# Reshaping a minibinder against phosphopantetheine adenylyltransferase

A tyrosine on a target helix, flanked by acidic side chains, is the landmark of this site on phosphopantetheine adenylyltransferase, a coenzyme A biosynthesis enzyme from Lactobacillaceae. Isoleucines, leucines and a run of serines lie nearby. All structures and outcomes here are computed predictions, and none comes from an experiment.

Target sequence: MDKIAVFPGSFDPLTNGHLDIIKRAIDIFDKLIVTVAINTNKNALFSLEERVQIIQDVINYEKLSNVQVMSTDQLTVDFMKTHHANYIVRGIRNENDYLYERDIANINSALADNKIESVFLLAKSQNEKLSSSMLKEIIRFKGDISQFVPKVVLDRIDNK

Starting binder, 63 residues: MSLAEYILDKASKLVKYYKDQGLEAKFAQAELDEELGRPYIIIRLKVNGEIKDAFFYVDDVNL

Predicted structure:
């Protein structure tokens, strides 16, 4: 039975931290679905379509296999059932991420009749402070983000 | 109060609120908004035979 995982997020934009998690997850699971959720944040940097295309372009540039990007308006549990996925992958940057994600994962597992396994990958030290919201602040003040995002992403931000 | 207890309390209050309005309602999912660092809950409603999902940041629930 194939082990299919989802990696849900807003990815606005995709960061080097996200890419690191993707690369490590595809070595663990038979297939990874990077799942771009409808962003409830009114300050989105990229449209839903743009975020999906950026991630697809990164996947292509990095020549990654066994990974797919999809957008969805479904709840994560329903999306996972539709795609036969039993694993959720999340990145953990710090203790606060862990405490929040642990409690949320336990709640969601209970709501899904314990049929979902949450798998946490610890961020590498260079990515512990990296977030999309931090990048948006740097971009707002026209700072240099080249060390924090894949080249494909950097090119898209420079052309906005 | 733990985050789990806090989320469950807010979710139960929202479910009750909608049931008191005569709607079918259940707690469907919790999530961390990674970008904002804010947990939110999703209440699934059935309105005139149609499924509607309502999103609430936990700290914004004042019931």
């Amino acid at each position: 039975m194939d082990k299919i995982a989802v990696f849900p997020g807003s990815f606005d934009p995709l960061t080097n931290g996200h890419l690191d998690i993707i690369k490590r997850a595809i070595d663990i699971f038979d297939k990874l679905i990077v799942t771009v959720a409808i962003n409830t944040n009114k300050n989105a940097l990229f449209s839903l379509e743009e975020r999906v295309q950026i991630i697809q372009d990164v996947i292509n540039y990095e020549k990654l296999s066994n990974v797919q990007v999809m957008s969805t308006d479904q709840l994560t549990v329903d999306f996972m059932k539709t795609h036969h996925a039993n694993y959720i992958v999340r990145g953990i940057r710090n203790e606060n991420d862990y405490l929040y994600e642990r409690d949320i994962a336990n709640i969601n597992s209970a709501l899904a009749d314990n049929k979902i396994e949450s798998v946490f990958l610890l961020a590498k030290s260079q990515n512990e402070k990296l977030s999309s919201s931090m990048l948006k602040e740097i971009i707002r003040f026209k700072g240099d983000i080249s060390q924090f995002v894949p080249k494909v992403v950097l090119d898209r931000i420079d052309n906005k | 109060m733990s985050l789990a207890e806090y989320i469950l309390d807010k979710a139960s209050k929202l479910v009750k609120y909608y049931k008191d309005q005569g709607l079918e309602a259940k707690f469907a999912q919790a999530e961390l908004d990674e970008e904002l660092g804010r947990p939110y809950i999703i209440i699934r409603l059935k309105v005139n035979g149609e499924i509607k999902d309502a999103f609430f940041y936990v700290d914004d629930v004042n019931l």

The binder lays its first helix and first strand against the target helix carrying Tyr100, while a loop reaches toward target Ser133. Each round makes replacements in the parent, the best design so far.

## Round 1: Asp33Pro/Asp53Ser

Problem: Binder Asp33, in the first strand, has no lasting target contact, while Asp53, in the third, rests on target Leu75. Would Asp33Pro/Asp53Ser help or hurt?

Solution: It hurts predicted binding badly, leaving no reliable bound arrangement. Proline restricts the backbone and lacks an amide hydrogen, so it may distort the strand, though either replacement could be responsible.

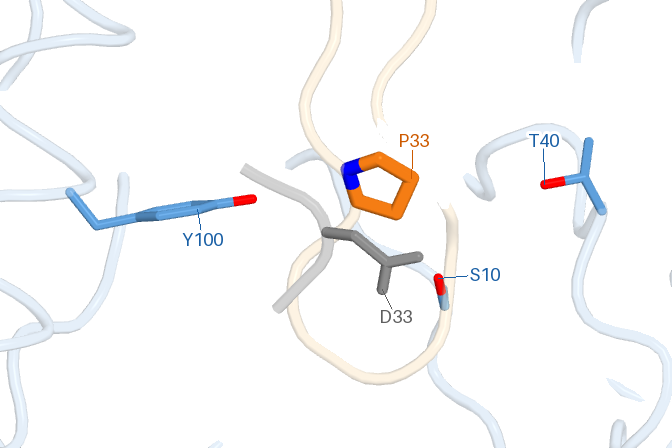
Asp33Pro, with the old side chain gray, the new one orange, and target Ser10, Thr40 and Tyr100 blue. Only one of the repeated predictions is pictured each time, with dashes for its possible hydrogen bonds; the discussion ignores those that don't recur across predictions.

## Round 2: Leu32Tyr

Problem: Binder Leu32, in the first strand, lies against target Tyr100 and Glu101. Does Leu32Tyr compromise binding?

Solution: No, it strengthens predicted binding, and this becomes the parent. Tyrosine keeps those contacts, reaches target Ile104, and hydrogen-bonds to target Asp97 and, through its backbone, Arg90. The spot probably suits a broad ring with a polar tip.

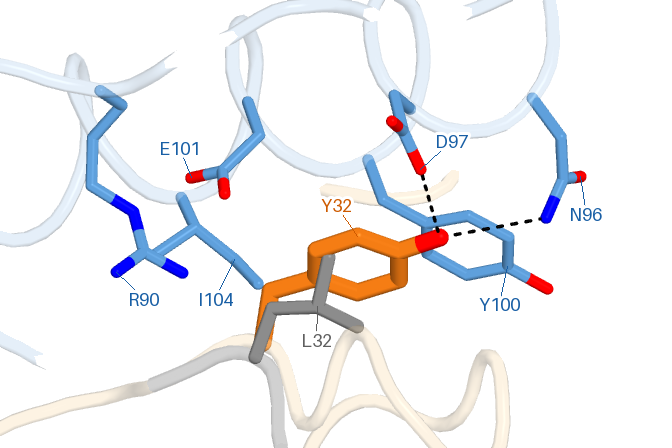
Leu32Tyr among target Arg90, Asp97, Tyr100, Glu101 and Ile104.

## Round 3: Phe27Glu/Ala30Ser/Phe55Tyr

Problem: Binder Phe27 covers target Ile107 and Leu111, Ala30 meets target Ile104 and Asn108, and Phe55 has no regular partner. What happens to binding with Phe27Glu/Ala30Ser/Phe55Tyr?

Solution: Predicted binding decreases sharply, and the binder cannot be placed with confidence. Turning charged and polar groups toward a hydrophobic helix face is a plausible cause.

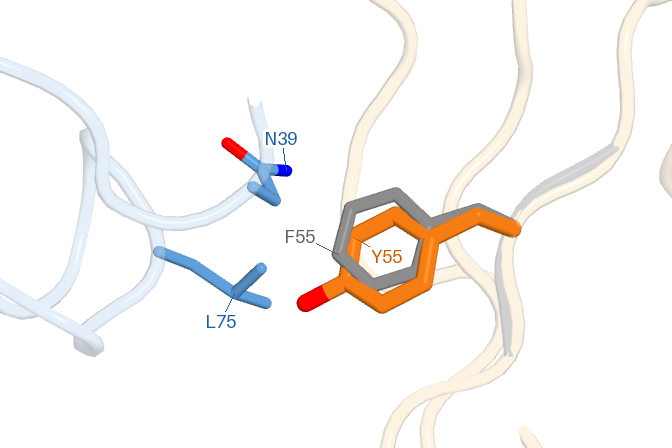
Phe55Tyr, overlaid on the parent's pose, near target Asn39 and Leu75.

## Round 4: Ala28Ser/Glu31Asp

Problem: In the binder's first strand, Ala28 grazes target Leu75 and Leu111, and Glu31 hydrogen-bonds to target Thr76. What's the verdict on Ala28Ser/Glu31Asp?

Solution: Unfavourable, with weaker predicted binding. Ser28 remains peripheral, Asp31 loses the Thr76 bond, and binder Gln29 loses its bond to the backbone of target Val77. Aspartate may be too short here, although its effect is not isolated.

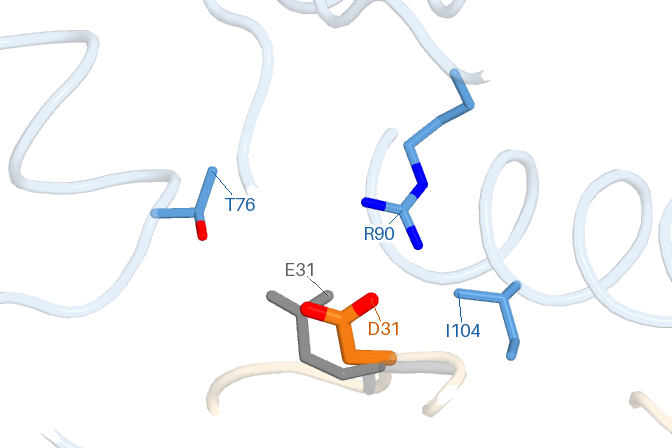
Glu31Asp beside target Thr76, Arg90 and Ile104.

## Round 5: Ala4Leu/Glu35Thr

Problem: Ala4, in the binder's helix, touches target Asp103 and Ile107. Glu35, in its loop, touches target Ser132 and hydrogen-bonds to Ser133. Suppose Ala4Leu/Glu35Thr is introduced: what follows?

Solution: Binding is expected to weaken. Leu4 merely repeats alanine's contacts, while Thr35 bonds to Ser133 only through its own backbone. Losing the carboxylate's hydrogen bonds seems the likelier cost.

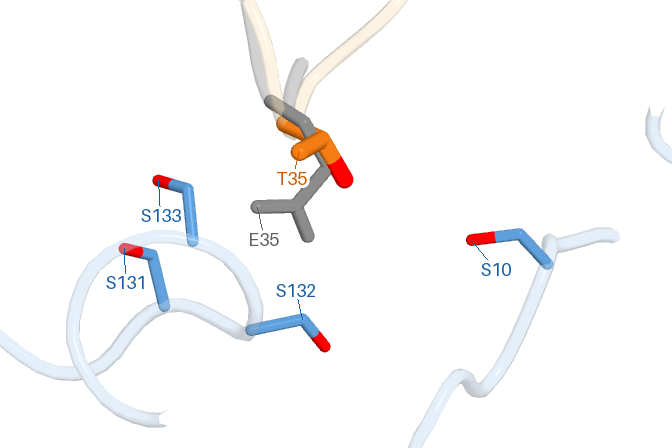
Glu35Thr with target Ser10, Ser131, Ser132 and Ser133.

## Round 6: Ala30Val

Problem: Binder Ala30 sits against target Ile104, its backbone bonded to target Asn108. True or false: Ala30Val would outperform the parent.

Solution: False, the two roughly tie in the prediction, and the parent stays. Valine keeps those interactions and adds target Ile107. A slightly larger nonpolar group apparently fits without adding much.

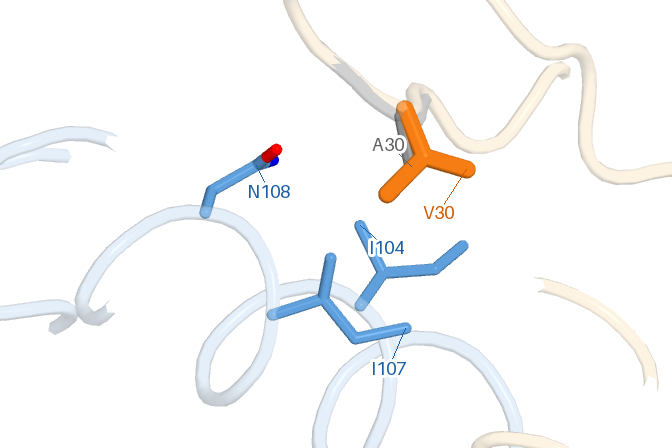
Ala30Val facing target Ile104, Ile107 and Asn108.

## Round 7: Gln29Asn/Pro39Ile/Arg44Leu

Problem: Binder Gln29 bonds to the backbone of target Thr76 and Val77, and Pro39 touches target Tyr100. Binder Arg44 lies on target Leu75 and forms a salt bridge with Asp78. Would Gln29Asn/Pro39Ile/Arg44Leu help or hurt?

Solution: It hurts greatly in the modelling, which finds no dependable complex. A shorter amide, a more flexible loop and the missing positive charge could each contribute.

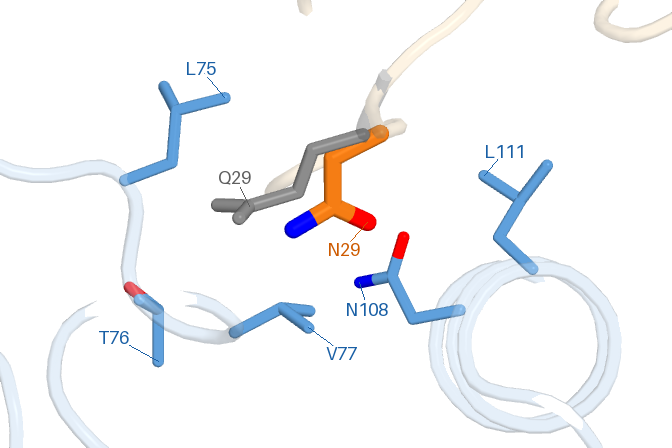
Gln29Asn, overlaid on the parent's pose, near target Leu75, Thr76 and Val77.

## Round 8: Ala4Gly/Glu35Arg/Arg44Tyr

Problem: Binder Ala4 contacts target Asp103 and Ile107, Glu35 bonds to target Ser133, and Arg44 pairs with target Asp78. Does Ala4Gly/Glu35Arg/Arg44Tyr compromise binding?

Solution: Yes, predicted binding is severely compromised, with no convincing placement. Glycine may loosen the helix, arginine reverses the charge facing the serines, and tyrosine cannot form the salt bridge. Their separate costs are unknown.

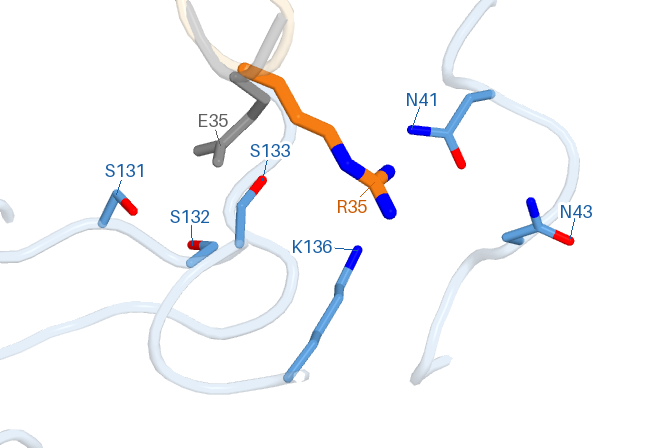
Glu35Arg, overlaid on the parent's pose, near target Ser131, Ser132, Ser133 and Lys136.

## Round 9: Ile7Leu/Gln29Tyr/Ala30Arg

Problem: Binder Ile7 leans on target Ile107, Gln29 holds the backbone of target Thr76 and Val77, and Ala30 meets target Ile104 and Asn108. What happens with Ile7Leu/Gln29Tyr/Ala30Arg?

Solution: Computed binding decreases steeply, and the binder's position becomes uncertain. Bulky neighbours at positions 29 and 30 may keep the first strand from settling against the target.

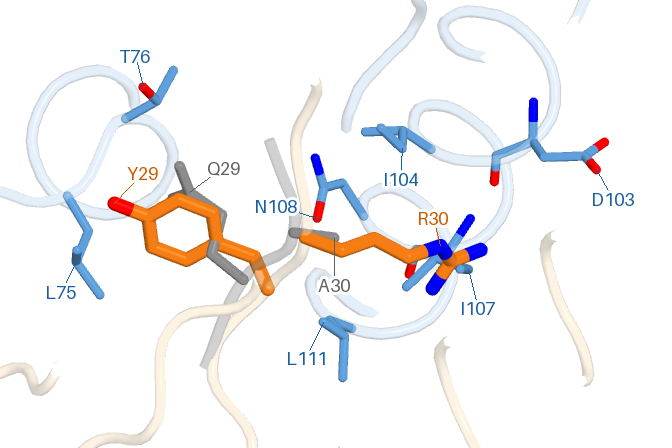
Gln29Tyr/Ala30Arg, overlaid on the parent's pose, near target Thr76, Ile104, Ile107 and Asn108.

## Round 10: Phe55Arg

Problem: Binder Phe55, in the third strand, makes no consistent contact with the target. What's the verdict on Phe55Arg?

Solution: Neutral. Predicted binding is about the same, so the parent is kept. Arginine only brushes target Asn39 and Thr40, suggesting that this position is too peripheral to matter much.

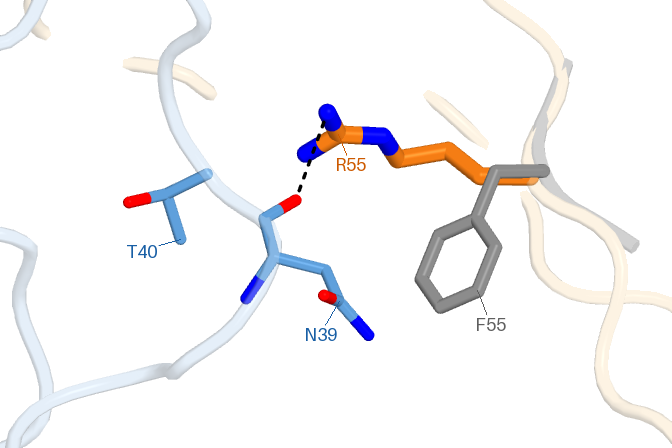
Phe55Arg near target Asn39 and Thr40.

## Round 11: Phe27Leu/Glu34Ser

Problem: Binder Phe27 spans target Ile107 and Leu111, while the backbone of binder Glu34 bonds to target Arg93. Suppose Phe27Leu/Glu34Ser is introduced: how does binding respond?

Solution: It is predicted to improve, and both replacements carry forward. Leu27 retains only Leu111, Ser34 keeps the backbone bond, and binder Ala30 now reaches Ile107. These contacts do not clearly explain the gain, though removing a negative charge near target Asp97 might help.

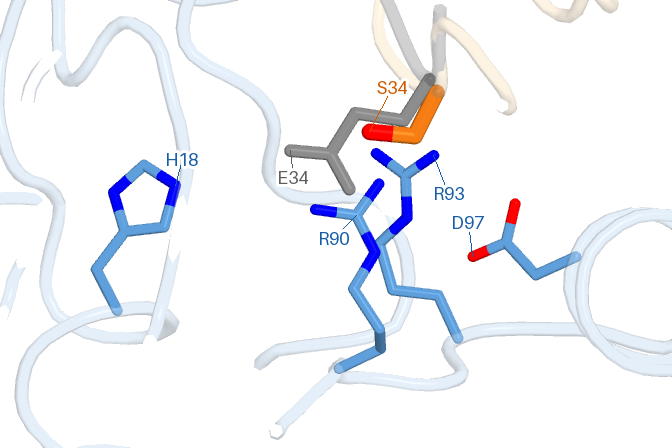
Glu34Ser among target His18, Arg90, Arg93 and Asp97.

## Round 12: Glu35Val

Problem: Binder Glu35 hydrogen-bonds to the backbone of target Ser132 and Ser133, and to the latter's hydroxyl. True or false: Glu35Val would outperform the parent.

Solution: False, it is predicted to underperform. Valine hardly reaches either serine, and its side chain cannot accept hydrogen bonds. These serines begin a helix, where exposed backbone amides probably favour a carboxylate.

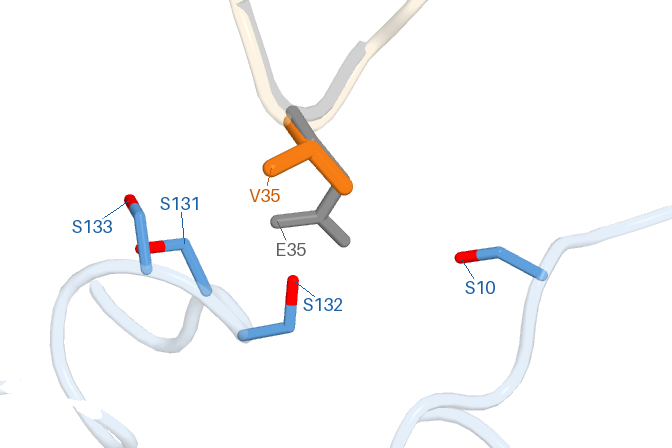
Glu35Val beside target Ser10, Ser131, Ser132 and Ser133.

## Round 13: Ala30Val/Glu35Asp/Leu36Gln

Problem: Binder Ala30 touches target Ile104 and Ile107, Glu35 holds target Ser132 and Ser133, and its loop neighbour Leu36 has no stable partner. Would Ala30Val/Glu35Asp/Leu36Gln help or hurt?

Solution: It helps predicted binding, giving a new parent with a shifted pose. Asp35 bonds to target His18 and Ser132, and its backbone pairs with that of Ser132 and Ser133. Gln36 touches target Ser10 and bonds to Ser132 and Lys136. Binder Ser34 gains bonds to target Arg93 and Asp97, while Val30 stays on Ile104. Since Ala30Val alone is neutral in an earlier parent, the more closely bonded polar loop is the likelier source of the gain.

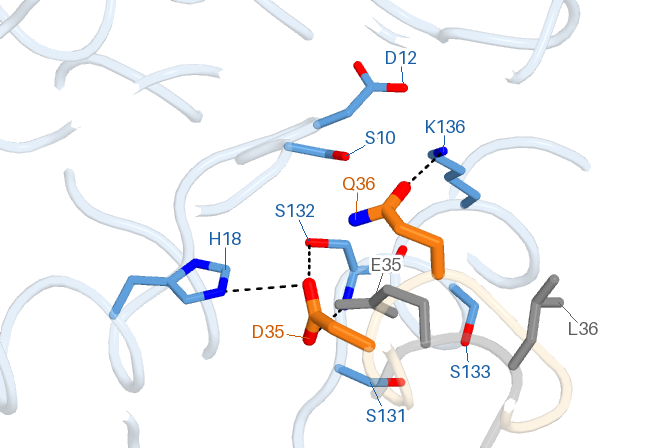
Glu35Asp/Leu36Gln with target Ser10, His18, Ser132, Ser133 and Lys136.

## Round 14: Leu27Glu/Tyr32Phe

Problem: Binder Leu27 rests on target Leu111. Binder Tyr32 bonds to target Asp97 and Arg90 while lying against Tyr100, Glu101 and Ile104. Does Leu27Glu/Tyr32Phe compromise binding?

Solution: Yes, and the predicted loss is large. Phe32 keeps the ring's packing but loses those hydrogen bonds, and binder Ser34 loses its side-chain bonds. Glu27 still touches Leu111. The missing hydroxyl and a charge beside a hydrophobic residue may both be costly.

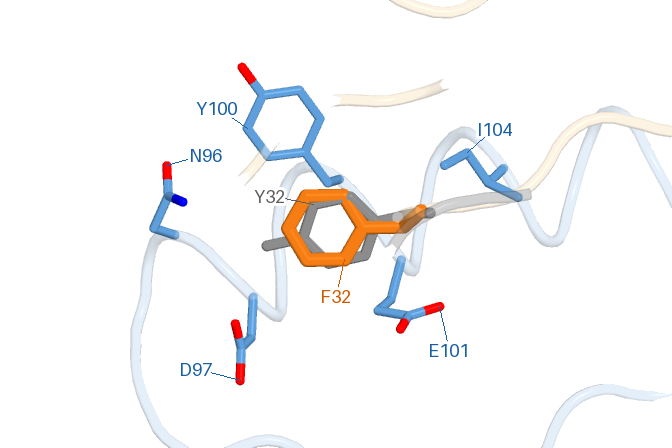
Tyr32Phe among target Asp97, Tyr100, Glu101 and Ile104.

## Round 15: Asp35Glu

Problem: Binder Asp35 nestles against target Ser131 and Ser132, bonding to His18, Ser132 and Ser133. What happens when Asp35Glu lengthens it?

Solution: Modelled binding decreases. Glutamate still bonds to Ser132 and Ser133, but loses His18 and the backbone pairing, and the side chain of binder Ser34 releases target Arg93 and Asp97. With charge unchanged, the extra methylene probably keeps the loop from seating as closely.

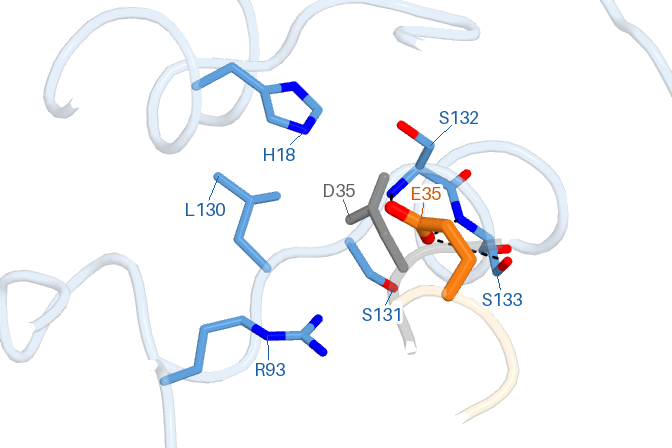
Asp35Glu near target His18, Arg93, Ser131, Ser132 and Ser133.

## Round 16: Ala4Glu/Ala28Val/Asp35Asn

Problem: Binder Ala4 meets target Asp103, Ala28 touches target Leu75, and Asp35 links target His18 with the serines. What's the verdict on Ala4Glu/Ala28Val/Asp35Asn?

Solution: Unfavourable, with far weaker predicted binding. Glu4 brings a like charge close to Asp103, and Val28 stays on Leu75. Asn35 gains a bond to target Arg93 but loses the side-chain bonds to His18 and Ser132. Repulsion and the loss of the loop's carboxylate plausibly combine.

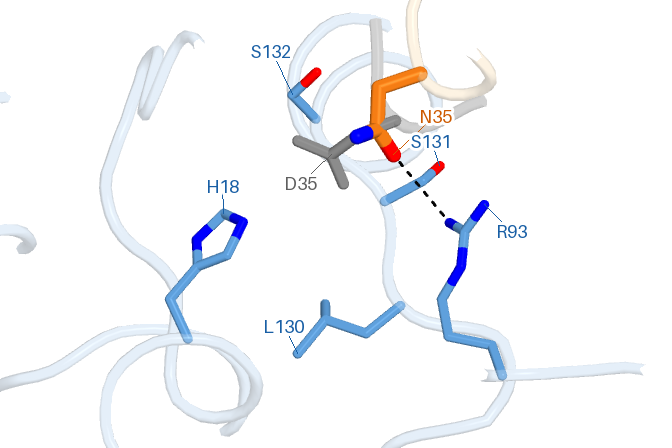
Asp35Asn near target His18, Arg93, Ser131 and Ser132.

## Round 17: Leu3Phe/Leu27Phe

Problem: Binder Leu3, in the helix, lies against target Tyr100, and Leu27 against target Leu111. Suppose Leu3Phe/Leu27Phe is introduced: what becomes of binding?

Solution: It is expected to weaken, so the parent stands. Phe3 adds contact with target Asp103 and Phe27 with target Ile107, yet binder Ser34 loses its side-chain bonds to target Arg93 and Asp97. The larger rings may nudge the binder away from the position that suits its loop.

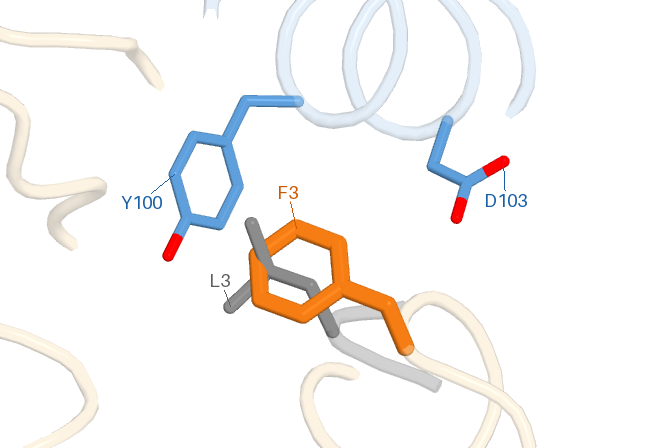
Leu3Phe beside target Tyr100 and Asp103.

## The resulting design

The best design comes from round 13: MSLAEYILDKASKLVKYYKDQGLEAKLAQVEYDSDQGRPYIIIRLKVNGEIKDAFFYVDDVNL

It carries Phe27Leu/Ala30Val/Leu32Tyr/Glu34Ser/Glu35Asp/Leu36Gln. Its predicted binding is far better than that of the starting binder, and its interface is modelled with confidence.

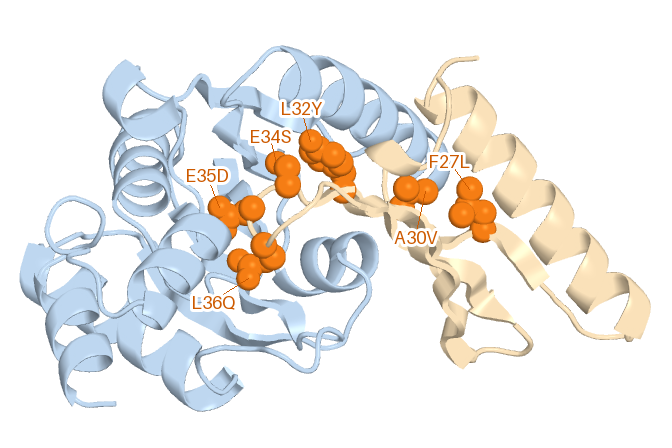
The whole final complex, target pale blue and binder pale orange, with side chains that differ from the start as orange spheres.

## What this target wants

The predictions favour a binder with polar anchors beside compact hydrophobic packing. The best-supported choices, each tested alone, are tyrosine at 32, lying against target Tyr100 and bonding to Asp97, and aspartate at 35, engaging target His18 and the serines. Binder Ser34 and Gln36 extend that network, although neither is tested alone.

Modest nonpolar side chains at binder positions 3, 7, 27 and 30 cover the target helix from Tyr100 to Leu111, with alanine or valine acceptable at 30. Binder Gln29 bonds to target Thr76, and Arg44 rests on target Leu75.

The predictions disfavour valine or the longer glutamate at 35, and every variant lacking an acid there fares worse. Less certainly, because they come in combinations, they also argue against proline at 33, charge at 27, an acid at 4, shortening Glu31, removing the hydroxyl of Tyr32, and bulky groups at 3, 27, 29 or 30.